# Substitutions in a minibinder against a Eubacterium helix-turn-helix protein

The starting design was a 66-residue, two-helix minibinder modelled against a sigma factor-like helix-turn-helix DNA-binding protein from Eubacterium.

Target: MSEFDRNENVISMRGELAIVKEEIERLRNLEDRLRYHERGIPYTNIEEKRKIQNQIRETGNYREEQEKTAFLLEKSLKVIMAAIPQLSGIEKKVFYLQRYSGKSLLEISEDLGYDYGYIRRLASQAKKKAEKKRQKQA

Starting design: SEEERDEEIALFGETLVPKALEAGVDDDDLEELIDALAFYVRTVVAFRRRRYRDSTDDDDRRRRRR

The two are predicted to dock like this:
């Protein structure tokens, strides 16, 4: 466990996924612009042709790496979300739903059918327990 | 290959949690499995981000020297 994992400002897995998806779209757009530019380079300009082709290949390689990262994040979130209902305690469900569902505590309370104030208390209790456990393992 | 490794990493989590549930793990063990999967994935993502930065920096240095 690193110190940044103890900080509430650490980007969530859903936040990481959103960033990676945005990067994929940026890279797709860049690839398209590079291909359009390449079509305008005469075959006799071997040096510029090779340079742009290398740029297209490198951009595509990085986009593919980002796609693999997005796949890993999506599959892992799916597994985590499938595991949460198997927890026996409502407090534990609230803690993990808050961290992995992308939902607010109000939405979680509506989904679970409990009073919002009660869910807020459970979330606070779970957070304190998790911080205490982290400190013992550190 | 790197693609095969990435798929193995993704399937690790998909295998670990169902297998643990079949074995009848308690809540504390299930919490630890969830936390471990999340930590492992975030570590892989952080490593890939660092690797990309290093590769981009190397390319920039080579271009500037030429």

All structures and effects on binding described here were computed, not measured.

The binder's first helix lay along target Leu72, Lys75, Val79 and Gln86. Its second helix set Ile34, Leu37 and Val41 against a largely nonpolar surface including target Met13, Ile80 and Ala83. At one end, binder Asp27, Asp28 and Glu31 formed salt bridges with target Lys92; toward the other, binder Tyr52 rested on target Tyr62. Residues below belong to the binder unless assigned to the target.

## 1. Glu31 to Met

Replacing Glu31 with Met improved predicted binding. The glutamate had formed a salt bridge with target Lys92 and a hydrogen bond with target Tyr96. Methionine gave up these bonds but still lay against both residues and also reached target Leu87, suggesting that nonpolar packing suited the site better. This variant became the incumbent, the best design so far and the base for further substitution.

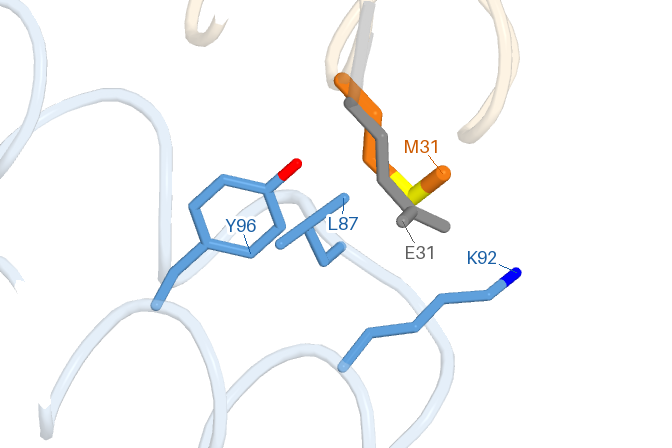
Glu31 to Met beside target Leu87, Lys92 and Tyr96, with the old side chain gray, the new one orange and target residues blue. Dashes in these pictures mark polar contacts in a single prediction; the text follows the consensus of the predictions, so the two can differ.

## 2. Glu14 to Asp

Glu14 to Asp left predicted binding unchanged. The shorter acid kept the salt bridge to target Lys75 but no longer packed against it, so that packing apparently mattered little. Glu14 stayed.

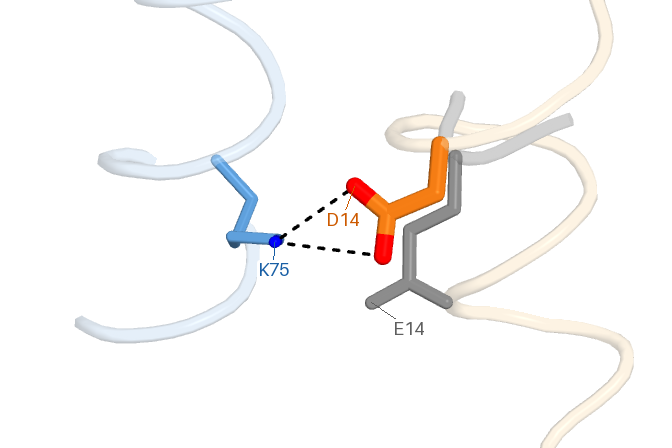
Glu14 to Asp beside target Lys75.

## 3. Leu21 to Trp

The Leu21 to Trp variant ranked lower than the incumbent. Leucine had touched target Ala83 and Gln86, whereas tryptophan hydrogen-bonded to the glutamine but left the alanine. Its bulky ring may have fitted this surface less well than an aliphatic chain.

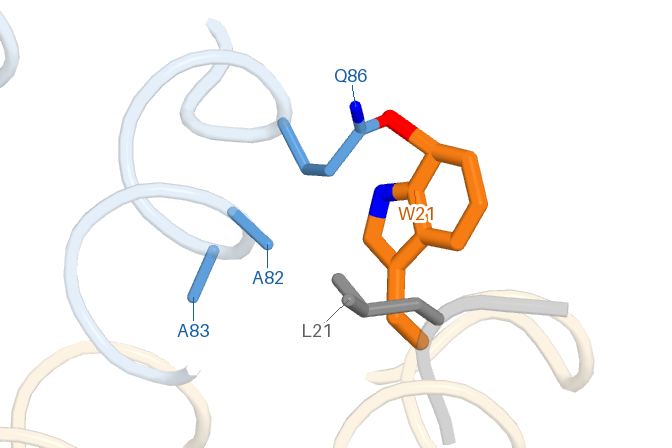
Leu21 to Trp near target Ala82, Ala83 and Gln86.

## 4. Ala10 to Val, Val17 to Ile and Ala38 to His

Predicted affinity rose when Ala10 to Val, Val17 to Ile and Ala38 to His were combined. Val10 gained contact with target Lys75, while Ile17 only grazed target Val79 and Ala83. His38 kept alanine's contact with target Tyr100, added a hydrogen bond to it and reached target Met13. No substitution could be credited individually, and all three entered the incumbent.

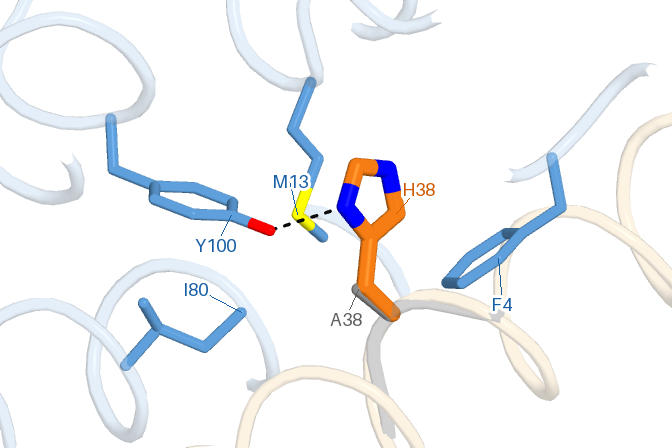
Ala38 to His among target Phe4, Met13, Ile80 and Tyr100.

## 5. Ile34 to Met

Ile34 to Met was predicted to be neutral. Methionine preserved the contacts with target Ile80, Ala83 and Tyr96 and extended to target Leu87. The patch seemed to accept either hydrophobic chain, and the incumbent stood.

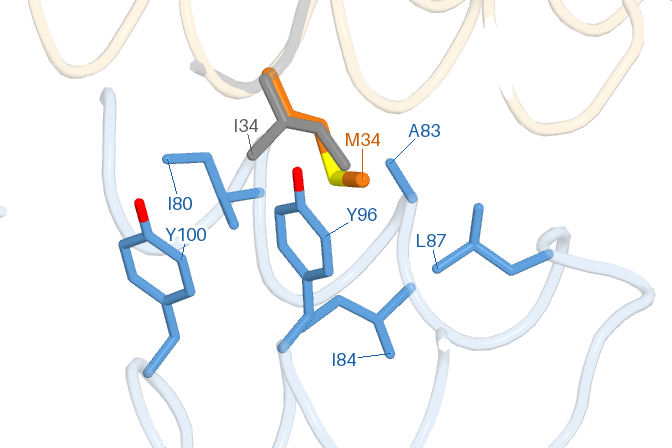
Ile34 to Met with target Ile80, Ala83, Leu87 and Tyr96.

## 6. Tyr52 to Phe

Changing Tyr52 to Phe made no appreciable difference to predicted binding. Both rings rested on target Tyr62, implying that the hydroxyl was dispensable in this background. Tyr52 was retained.

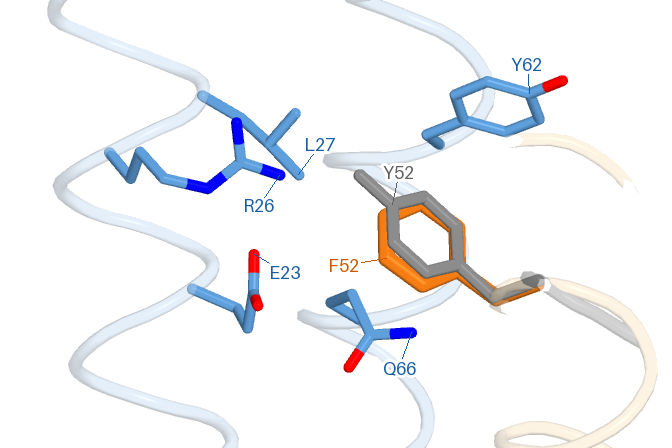
Tyr52 to Phe near target Arg26, Tyr62 and Gln66.

## 7. Ile17 to Tyr

With Ile17 changed to Tyr, predicted affinity fell. Tyrosine made fuller contact with target Val79 and Ala83, but Asp27 lost a hydrogen bond to the backbone of target Gly89, and Asp28 lost its salt bridge to target Lys92. Accommodating the ring may have shifted the neighbouring binder helix.

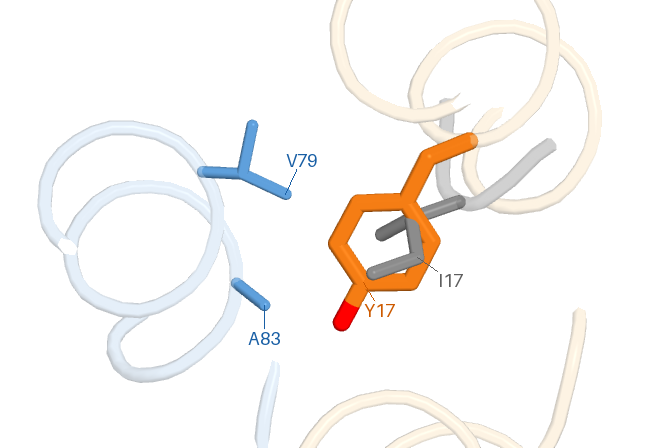
Ile17 to Tyr beside target Val79 and Ala83.

## 8. Arg63 to Asp

Arg63 to Asp ranked level with the incumbent and was not kept. Neither side chain engaged the target consistently, which probably explains why the charge reversal was tolerated.

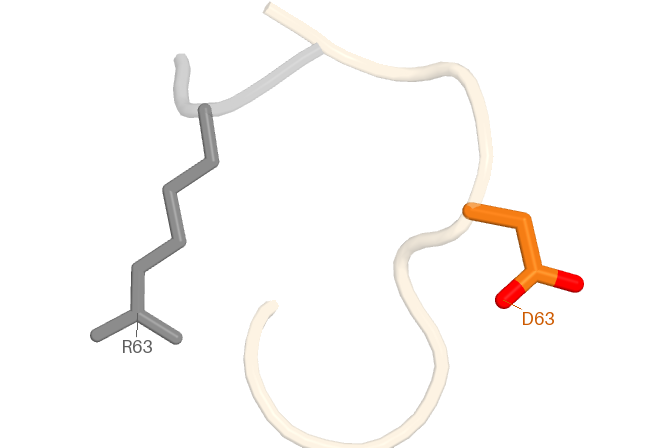
Arg63 to Asp, with the old binder overlaid on the new pose and no target residue close enough to draw.

## 9. Glu14 to Gln, Pro18 to Glu, Leu21 to Ile and Ile34 to Met

Together, Glu14 to Gln, Pro18 to Glu, Leu21 to Ile and Ile34 to Met improved predicted binding. Position 14 exchanged its salt bridge for a hydrogen bond to target Ser76 and packing against target Lys75 and Val79. Glu18 reached target Val79, which proline had not, and removing proline may also have steadied the helix. Ile21 added contact with target Ala83, while Met34 lost target Ile80.

Met34 alone had been neutral, which pointed toward the first-helix substitutions without isolating any. All four were carried forward.

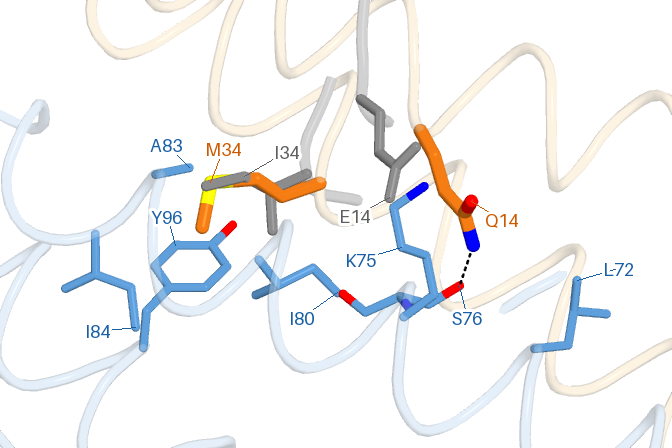
Ile34 to Met and Glu14 to Gln with target Lys75, Ser76, Ile80, Ala83 and Tyr96.

## 10. Glu18 to Ser

Glu18 to Ser was predicted to be deleterious. Contact with target Val79 disappeared at this position, as did the hydrogen bond from Gln14 to target Ser76. Serine was probably too short to reach the target, and it generally favors helices less than glutamate does.

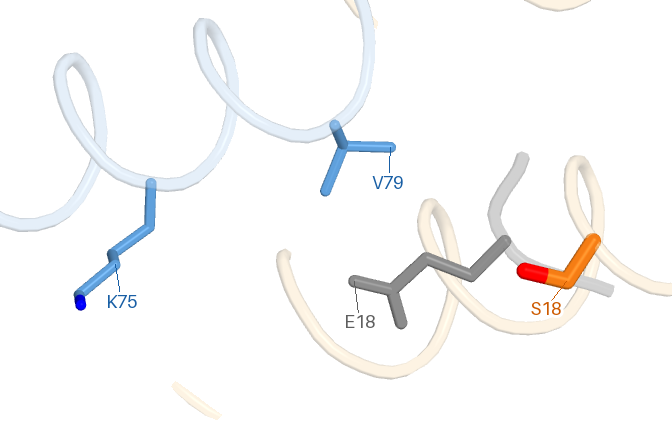
Glu18 to Ser near target Lys75 and Val79.

## 11. Leu37 to His

Predicted binding was unchanged by Leu37 to His. Packing against target Ser76 and Ile80 gave way to a hydrogen bond with that serine, apparently an even trade. The incumbent kept Leu37.

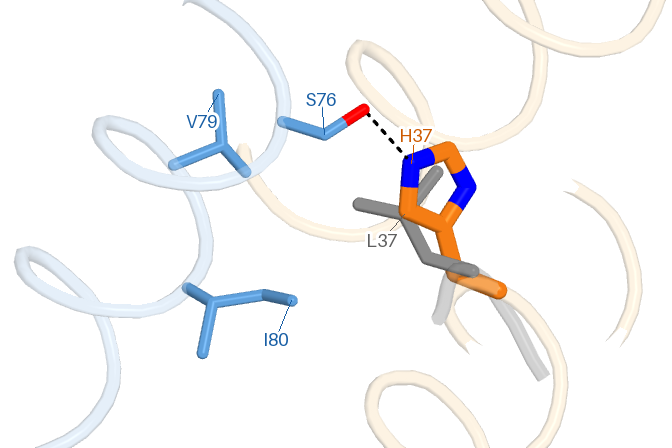
Leu37 to His beside target Ser76, Val79 and Ile80.

## 12. Glu3 to Asp, Asp27 to Asn, Phe39 to Pro and Val45 to Ile

The variant combining Glu3 to Asp, Asp27 to Asn, Phe39 to Pro and Val45 to Ile ranked far lower. It could not be placed reliably on the target, so its contacts were unknown. Previously, Asp27 had bonded to target Ser88, Gly89 and Lys92, Phe39 had touched target Phe4, and Val45 had met target Leu73. A mid-helix proline and the lost charge at position 27 were plausible causes, but neither was tested alone.

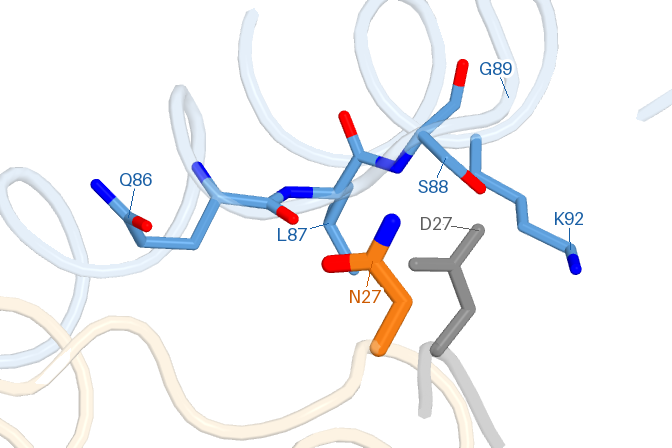
Asp27 to Asn near target Ser88, Gly89 and Lys92, with the variant overlaid on the earlier design's pose.

## 13. Arg42 to Leu

Arg42 to Leu was neutral for predicted binding and was not adopted. Arginine had only brushed target Val10 and Glu16, whereas leucine settled against target Ser12, Met13 and Glu16. Changes along the first helix, including loss of the bond between Gln14 and target Ser76, may have offset this packing.

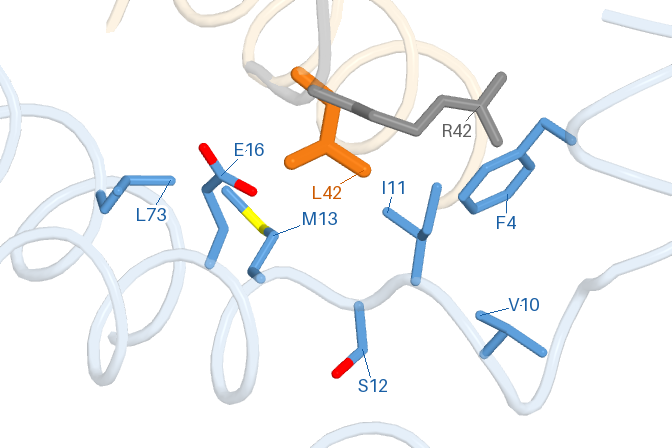
Arg42 to Leu among target Val10, Ser12, Met13 and Glu16.

## 14. Ile17 to Phe, Met34 to Leu and Phe39 to Met

Predicted affinity fell sharply with Ile17 to Phe, Met34 to Leu and Phe39 to Met. Phe17 added contact with target Ala83, Leu34 touched target Ile80 instead of that alanine, and Met39 lost target Phe4. The result echoed variant 7, which also put a ring at position 17, although any of these substitutions could have contributed.

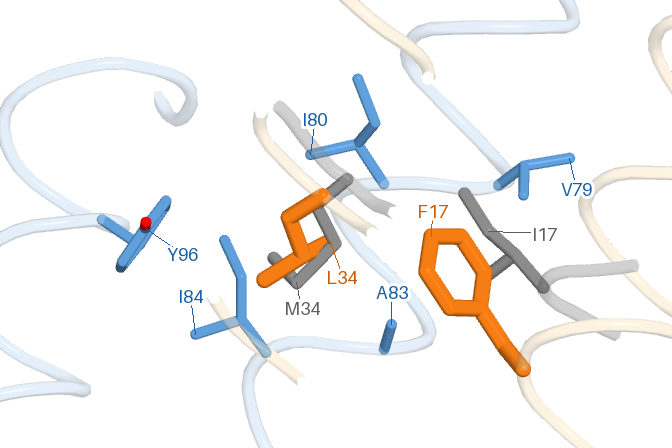
Met34 to Leu and Ile17 to Phe with target Val79, Ile80, Ala83 and Tyr96.

## 15. Arg65 to Gln

The Arg65 to Gln variant ranked higher and became the incumbent. Neither residue made lasting contact with the target, so the contacts did not explain the gain.

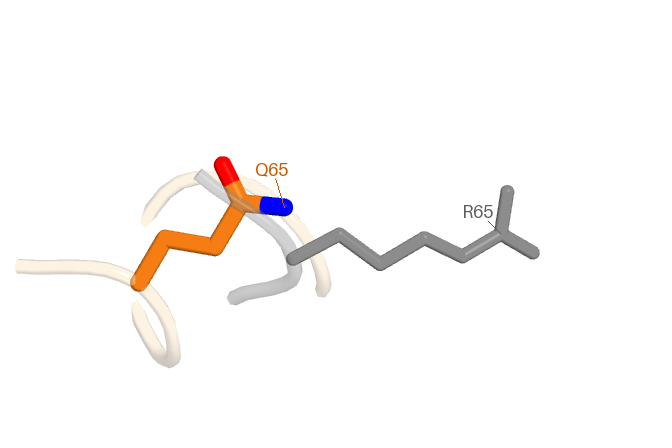
Arg65 to Gln, with the old binder superimposed on the new pose and no target residue near enough to show.

## 16. Tyr52 to Gln

Tyr52 to Gln reduced predicted binding. In the incumbent, tyrosine lay against target Tyr62 and hydrogen-bonded to target Arg26; glutamine did neither. Because phenylalanine had been tolerated earlier, losing the ring was the likelier cause.

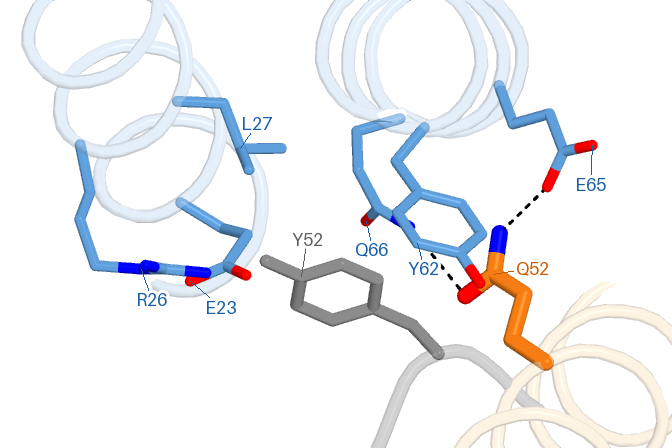
Tyr52 to Gln near target Arg26, Tyr62 and Glu65.

## The final design and the target's preferences

Variant 15 was the best overall, ranking far above the start with a confidently predicted interface.

Final design: SEEERDEEIVLFGQTLIEKAIEAGVDDDDLMELMDALHFYVRTVVAFRRRRYRDSTDDDDRRRRQR

Its new residues were Val10, Gln14, Ile17, Glu18, Ile21, Met31, Met34, His38 and Gln65.

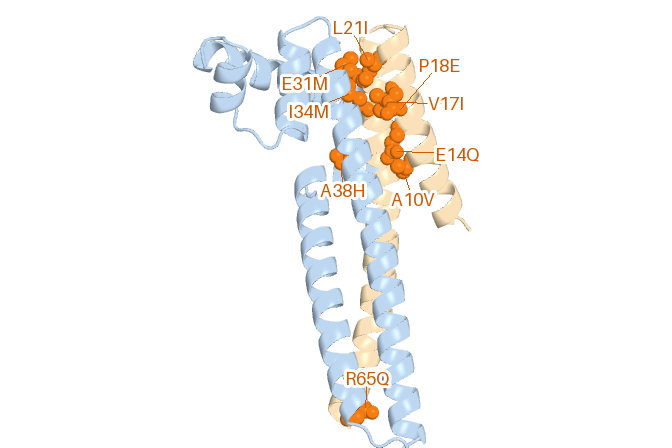
The final complex, with the target pale blue, the binder pale orange and side chains that differ from the start as orange spheres.

The predictions favored a nonpolar centre, with aliphatic residues at positions 17 and 21 over target Val79 and Ala83, and Met31 and either Met or Ile at 34 against target Tyr96. Position 18 fared better with glutamate, which reached target Lys75 and Val79, than with serine. Position 52 favored an aromatic ring against target Tyr62.

Polar contacts flanked this packing in the model: Asp27 with target Ser88 and Lys92, Gln14 with target Ser76, and His38 with target Tyr100, although their separate contributions were not established. Positions 37, 42 and 63 tolerated the alternatives tried.

The predictions argued against bulky rings at 17 and 21, shortening residue 18 and removing the ring at 52. Less certainly, since these changes came only in combinations, they also discouraged neutralizing Asp27 or replacing Phe39, particularly with helix-breaking proline.